The target is a YbaK/aminoacyl-tRNA synthetase-associated domain-containing protein from Euryarchaeota.

Target sequence: MKNLKERVKNYDTEFIEFKEKVRTVKQAEELLGISSREIIKSLVMIGDEPILCIIPGNKSIDFKKLRKFCENIRLATEEEVLNMTGYKVGGVPPILDIKVLIDKRVMNKEYVYGGGGNEHALLKIKPQDIVKINRNIEIVNIAK

Starting minibinder sequence: DEEEEKDEKLLQILDSLIDILEKMAKDSSGNGPDNIFIKELISILKAMRDEIMERIAERRYMLQ

Modelled complex:
Amino acid sequence: MKNLKERVKNYDTEFIEFKEKVRTVKQAEELLGISSREIIKSLVMIGDEPILCIIPGNKSIDFKKLRKFCENIRLATEEEVLNMTGYKVGGVPPILDIKVLIDKRVMNKEYVYGGGGNEHALLKIKPQDIVKINRNIEIVNIAK
Amino acid sequence: DEEEEKDEKLLQILDSLIDILEKMAKDSSGNGPDNIFIKELISILKAMRDEIMERIAERRYMLQ
């Protein structure tokens, strides 16, 4: 969380904090008055290495497309997410120190809203800055 | 969550079945109809596994 704020400090970003928990796409839509199309989901996968998959909030992950990147890819358990990233499911930001695959449809937005590091925070960020800040990231087709 | 816990157990079962069937297909190399049938079954089981993983992923953004 502190490291996340430092990594985004010099970019056009905003942390939006709530007294309520913001766990779901629907809760984010209601609290912010935005569309699920402007929300991103951070899904942690296990392949040959951990992989963060970033997809639009109104889309679903496509495991058939994902297997082009790793044959034995699977969804990480909640415990695995916490142990590998230091973030709980629902708070995983779109910036990590692992390999990142970002769905091309995310790149079509001016701003997106993702996990802000905990259950009470969202991060507003430009998709291009997600690509700039992450050290190991690729724009791909992984949603349906 | 009880539903996600059940899905995770189902994934473990499917992984075990797929592993067993993949080993059977490999050991019976050269068998025509039987090996084709085993490969088709593996394909069906992998599709089921994908659907369950997608269901778990979607649930995480509905319930936490």

All structures and effects on binding here are computed rather than measured, and the predictions may be mistaken.

What does the triple swap Tyr61→Gln/Met62→Asn/Leu63→Met do, where the binder's second helix runs into its tail? Predicted binding is reduced, so the starting design remains the parent, the best design so far. In the parent, Tyr61 lies against the target's Val25, Lys41 and Leu43 and hydrogen-bonds to the backbones of Val25 and Ser42, while the two tail residues only graze target Thr24. The mutant cannot be placed reliably on the target. Losing the aromatic ring is a plausible cause, though the three swaps are not separated.

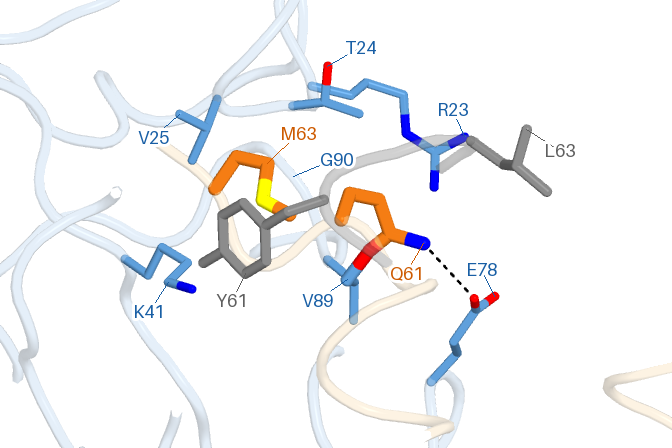
Tyr61→Gln and Leu63→Met near target Thr24, Val25 and Lys41, with old side chains gray, new ones orange and target residues blue. In every panel, a dashed line is a polar contact in that particular model; only those that persist from model to model count as bonds in the text.

How about Glu8→Asn, in the binder's first helix? Predicted binding is improved, and this mutant becomes the parent. The glutamate only brushes target Thr77, and the asparagine makes no lasting contact, so direct contacts do not explain the gain. Removing a negative charge in the neighborhood of target Glu78 may help.

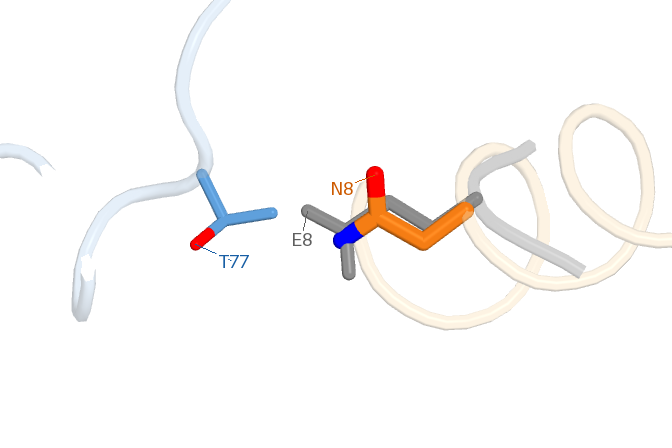
Glu8→Asn beside target Thr77.

What follows from shortening the binder's last residue with Gln64→Asn? Predicted binding is essentially unchanged, and the parent stays. A glancing contact with target Arg23 gives way to equally faint ones with target Lys26 and Glu29. Neither amide appears to contribute much.

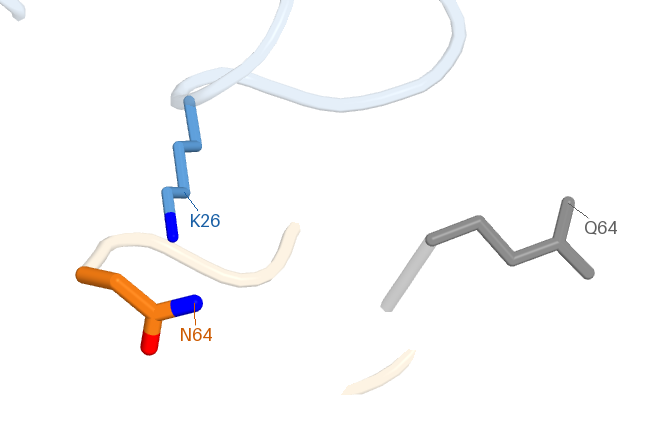
Gln64→Asn near target Lys26, with the old binder laid onto the new pose.

How does Arg60→Trp fare, late in the second helix? By the model, this mutant is less likely to bind, and it is set aside. The arginine rests on the target's Leu75 and Val89 and hydrogen-bonds to the backbone of Ala76. Tryptophan keeps both nonpolar contacts and adds target Thr77 and Glu78, but the hydrogen bond goes, and binder Glu4 stops packing against Glu78. Touching more residues apparently does not make up for those losses.

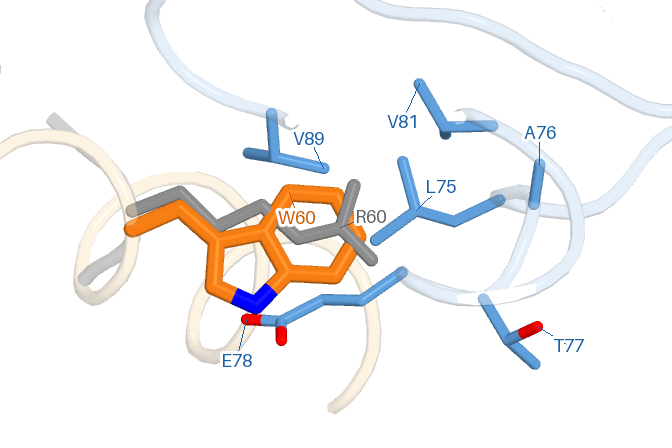
Arg60→Trp among target Leu75, Ala76, Thr77, Glu78 and Val89.

What if a small acid replaces the ring next door, in Tyr61→Asp? Predicted binding is reduced, so tyrosine stays. Aspartate keeps only the backbone-to-backbone hydrogen bond with target Val25, which needs no particular side chain. The packing against the target's Val25, Lys41 and Leu43 disappears, as does the bond to Ser42. The binder shifts, picking up some contacts elsewhere but losing others, including the salt bridge from its Glu58 to target Lys41. The ring seems to help seat this end of the helix.

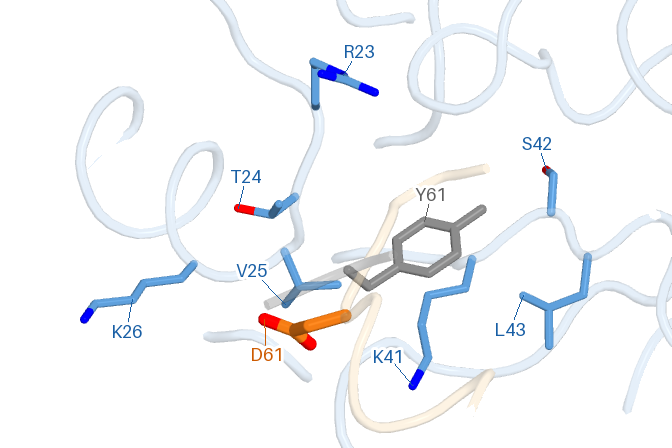
Tyr61→Asp with target Val25, Lys41, Ser42 and Leu43.

What does extra bulk do in the second helix, with Ala57→Leu? It leaves predicted binding about the same, and the swap is not kept. Alanine already meets the target's Leu43 and Leu75, and leucine reaches Phe63 as well. However, binder Glu58 loses its salt bridge to target Lys41, so gain and loss may cancel.

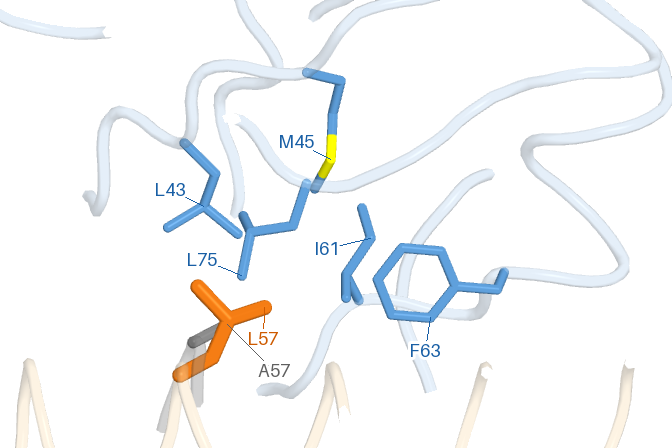
Ala57→Leu among target Leu43, Phe63 and Leu75.

And if the binder ends in a hydrophobic residue, through Gln64→Ile? Predicted binding is greatly reduced, and the parent keeps its glutamine. That residue only skims target Arg23, and isoleucine finds no steady partner. So small a change in contacts does not explain so large a drop.

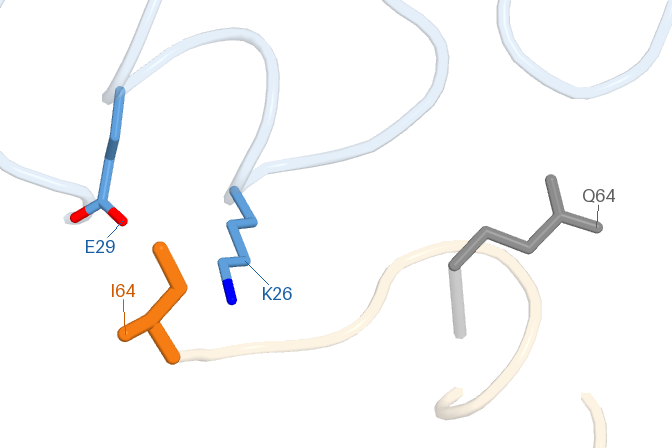
Gln64→Ile near target Lys26 and Glu29, with the old binder laid onto the new pose.

What comes of Glu4→Phe, near the start of the first helix? The model finds this mutant less likely to bind, and it is dropped. Binder Glu4 packs against target Glu78 despite their like charges, whereas phenylalanine hardly reaches it. Relieving that repulsion may be worth less than the packing lost with it.

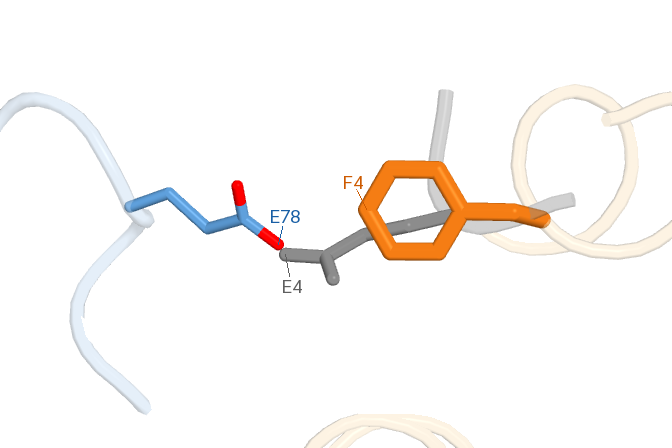
Glu4→Phe beside target Glu78.

How does the tail swap Leu63→Met behave alone? Predicted binding is unchanged, as is the parent. Either side chain makes only light contact with target Thr24. This suggests that the first mutant suffered mainly from its other swaps.

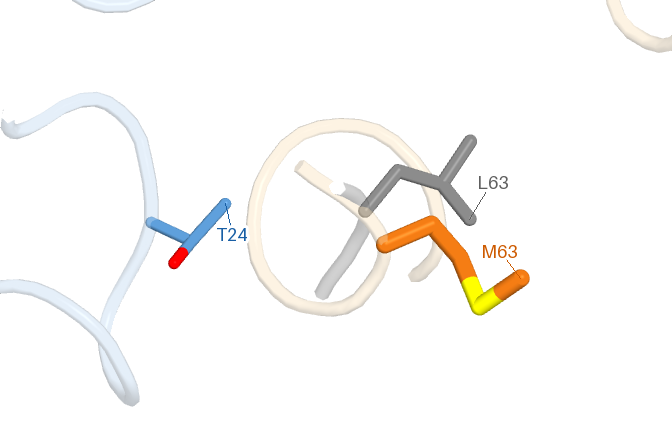
Leu63→Met beside target Thr24.

What happens when both helices change, in Leu11→Val/Asp15→Phe/Ala57→Leu? Predicted binding is improved, and all three swaps pass into the parent. Binder position 11 has no steady contact before or after. Where Asp15 had no partner, Phe15 lies against the target's Asn72 and Arg74, and binder Leu57 again adds target Phe63. Binder Lys46 gains a salt bridge with target Glu71, although binder Glu22 also comes near that acid and Glu58 loses its bridge to target Lys41. Since Ala57→Leu alone made little difference, the new ring is an appealing explanation, but no mutant isolates it.

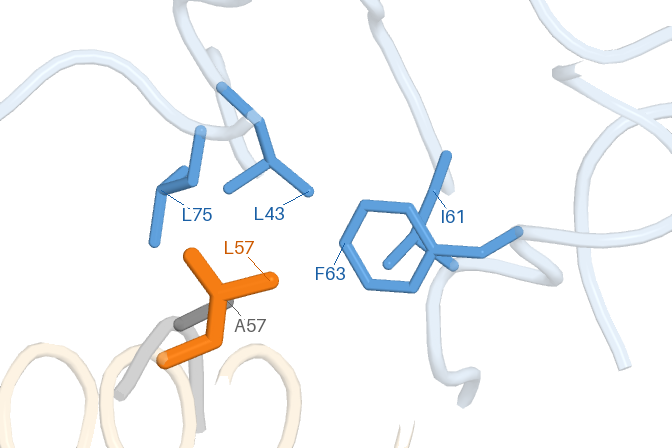
Ala57→Leu with target Leu43, Ile61, Phe63 and Leu75.

What does Arg60→Phe do to this new parent? The mutant is far less likely to bind, by the model, and arginine stays. Phenylalanine holds none of the arginine's contacts with the target's Leu75, Ala76 and Val89. The binder moves, its Glu4 leaving target Glu78 and its Met53 leaving target Arg74. A rigid ring with no hydrogen-bond donor seems a poor substitute for a long, flexible chain with a charged tip.

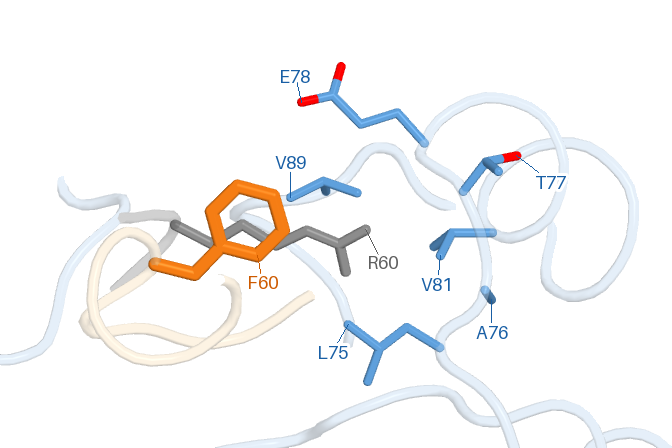
Arg60→Phe near target Leu75, Ala76, Glu78 and Val89.

What if position 8 goes back to its original residue, with Asn8→Glu? Predicted binding is reduced, so asparagine is retained. Glutamate actually sits more closely against target Thr77 than asparagine does, but binder Glu4 loses its packing on target Glu78. Both directions of this swap favor the neutral amide, which fits the idea that another acid is unwelcome near Glu78.

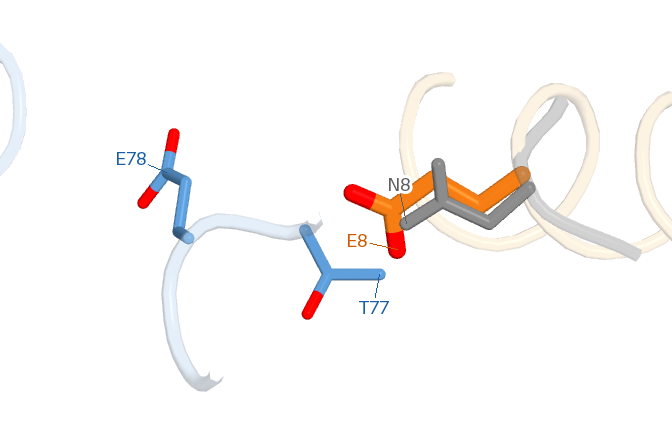
Asn8→Glu beside target Thr77 and Glu78.

Where does Ser28→Val/Met53→Gln/Arg60→Phe lead, with one swap in the first helix and two in the second? Predicted binding is sharply reduced, and the parent stands. Binder position 28 has no lasting contact in either form. Gln53 stays against the target's Phe63 and Arg74 and trades packing on Leu75 for a hydrogen bond to its backbone. Binder Phe60 again finds no hold, and the pose shifts. Arg60→Phe alone caused a similarly large drop, so it could be masking whatever the other two do.

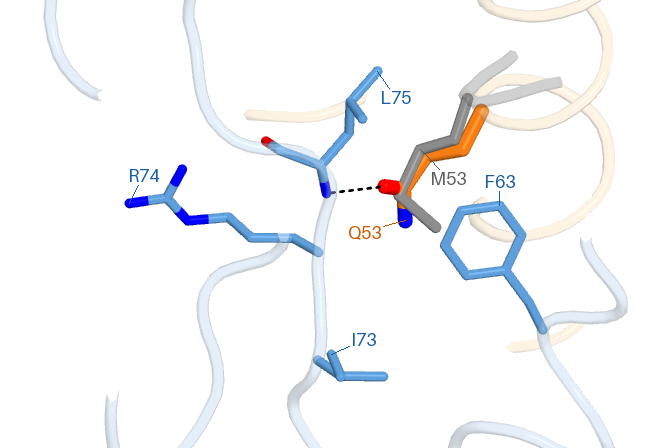
Met53→Gln with target Phe63, Ile73, Arg74 and Leu75.

What, then, does Met53→Gln do by itself? By the model, this mutant is more likely to bind, and it becomes the parent. Methionine lay against the target's Phe63, Arg74 and Leu75. Glutamine keeps the Phe63 contact and hydrogen-bonds to the backbone of Leu75, while binder Met62 settles onto target Thr24. The amide probably helps by satisfying a backbone group that methionine could not. A useful swap can thus lie hidden in an unfavorable combination.

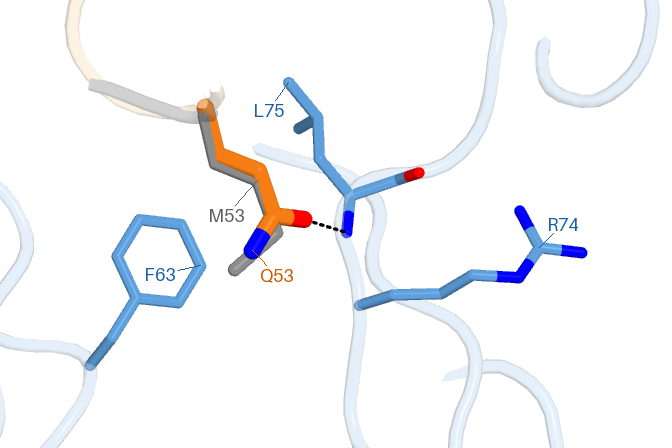
Met53→Gln beside target Phe63, Arg74 and Leu75.

What is the effect of removing a hydroxyl, in Tyr61→Phe? Predicted binding holds about level, and tyrosine stays. Phenylalanine still lies against the target's Lys41 and Leu43. The hydrogen bond to target Ser42 goes, a backbone one to target Val25 appears, and binder Met62 loses its packing on target Thr24. Set beside the aspartate mutant, this suggests that the ring matters more than its hydroxyl.

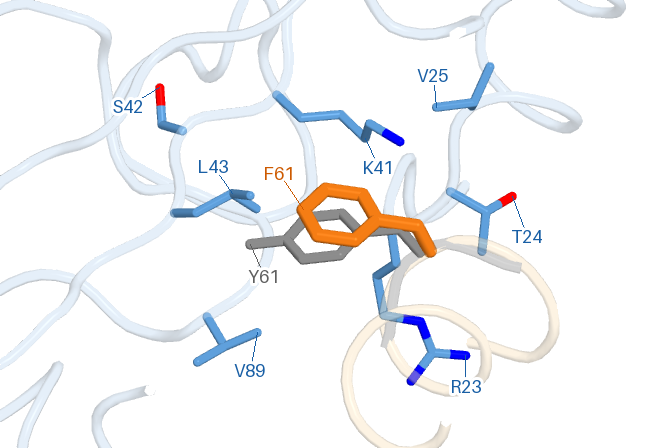
Tyr61→Phe with target Val25, Lys41, Ser42 and Leu43.

How does Arg60→Phe fare now that the parent carries Gln53? Predicted binding is again greatly reduced, and the swap is discarded. The contacts with the target's Leu75, Ala76 and Val89 vanish and the binder shifts. Its Gln53 loses the bond to target Leu75, and its Tyr61 comes off target Lys41. Binder Leu63 makes new backbone hydrogen bonds with the target's Arg23 and Ser42, evidently too little to compensate.

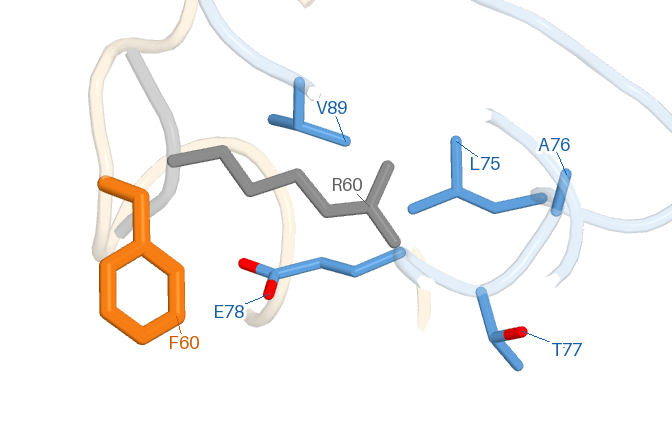
Arg60→Phe among target Leu75, Ala76, Thr77 and Val89.

What about exchanging isomers in the second helix, with Ile56→Leu? The model rates this mutant far less likely to bind, so isoleucine remains. Isoleucine nestles against target Leu75, which leucine only grazes. Binder Leu57 gains a contact with target Ile61, while Met62 loses its packing on target Thr24. The isomers are equal in size but branch at different carbons, so shape is the likely issue.

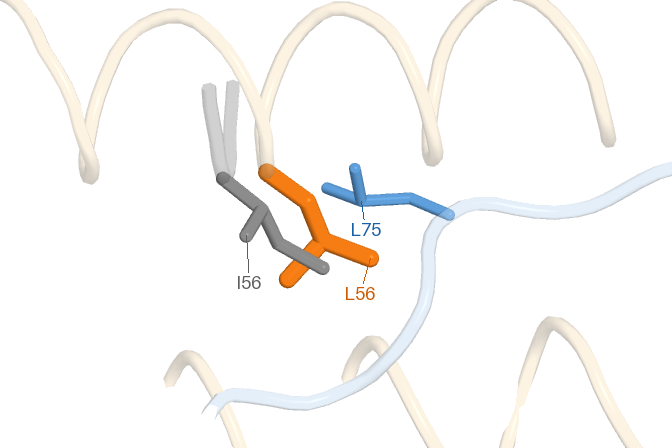
Ile56→Leu beside target Leu75.

How do Glu54→Asp/Tyr61→Phe/Gln64→Asn add up, across the second helix and tail? Predicted binding is about unchanged, and none is carried forward. The shorter acid keeps the salt bridge to target Lys144 but no longer rests on target Phe63. The ring at binder position 61 still meets the target's Lys41 and Leu43, and the last residue gives up only faint contacts with target Lys26 and Glu29. Preserving the charge and the ring may be enough.

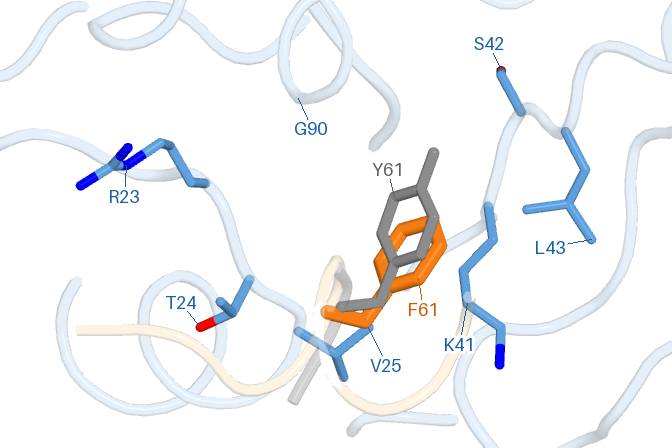
Tyr61→Phe near target Val25, Lys41, Ser42 and Leu43.

And what of Glu4→Ile/Glu54→Asp/Arg60→Leu, spread over both helices? Predicted binding is strongly reduced, and the parent is kept. The model finds no dependable placement, so new contacts cannot be read. In the parent, Glu4 meets target Glu78, Glu54 pairs with target Lys144, and Arg60 bonds to target Ala76, as a leucine side chain cannot. Earlier mutants cast suspicion on positions 60 and 4, but the blame cannot be divided here.

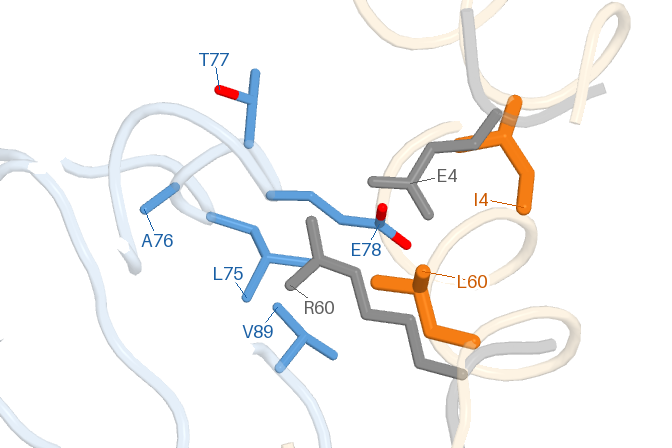
Arg60→Leu and Glu4→Ile near target Leu75, Ala76, Glu78 and Val89.

The best design overall carries Glu8→Asn/Leu11→Val/Asp15→Phe/Met53→Gln/Ala57→Leu. By the model it is far more likely to bind than the starting design, and its interface is predicted with confidence.

Final sequence: DEEEEKDNKLVQILFSLIDILEKMAKDSSGNGPDNIFIKELISILKAMRDEIQERILERRYMLQ

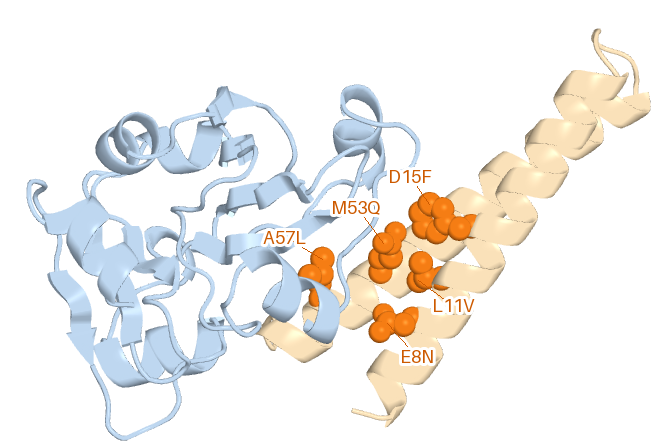
The whole final complex, with the target pale blue, the binder pale orange and side chains that differ from the start as orange spheres.

So what does this target want from a binder? The predictions favor an interface carried mainly by the second helix. They favor arginine at binder position 60, lying along the target's Leu75 and Val89 and bonding to the backbone of Ala76; isoleucine at 56, against target Leu75; and tyrosine or phenylalanine at 61, over the target's Lys41 and Leu43. At 53 they prefer glutamine, which combines packing with a hydrogen bond to the target's backbone.

Around this core, the best design pairs its Lys46, Asp50 and Glu54 with the target's Glu71, Arg67 and Lys144, though no mutant removes those charges. On the first helix, the predictions favor keeping Glu4 and placing neutral asparagine at 8. Binder Phe15 and Leu57 add packing, but are favored only as a set with Val11.

The swaps to avoid, by the model, are hydrophobic replacements for binder Arg60, leucine at 56, a small acid at 61, glutamate at 8 and phenylalanine at 4. The tail tolerates conservative swaps at 63 and 64, but isoleucine at its tip is strongly disfavored.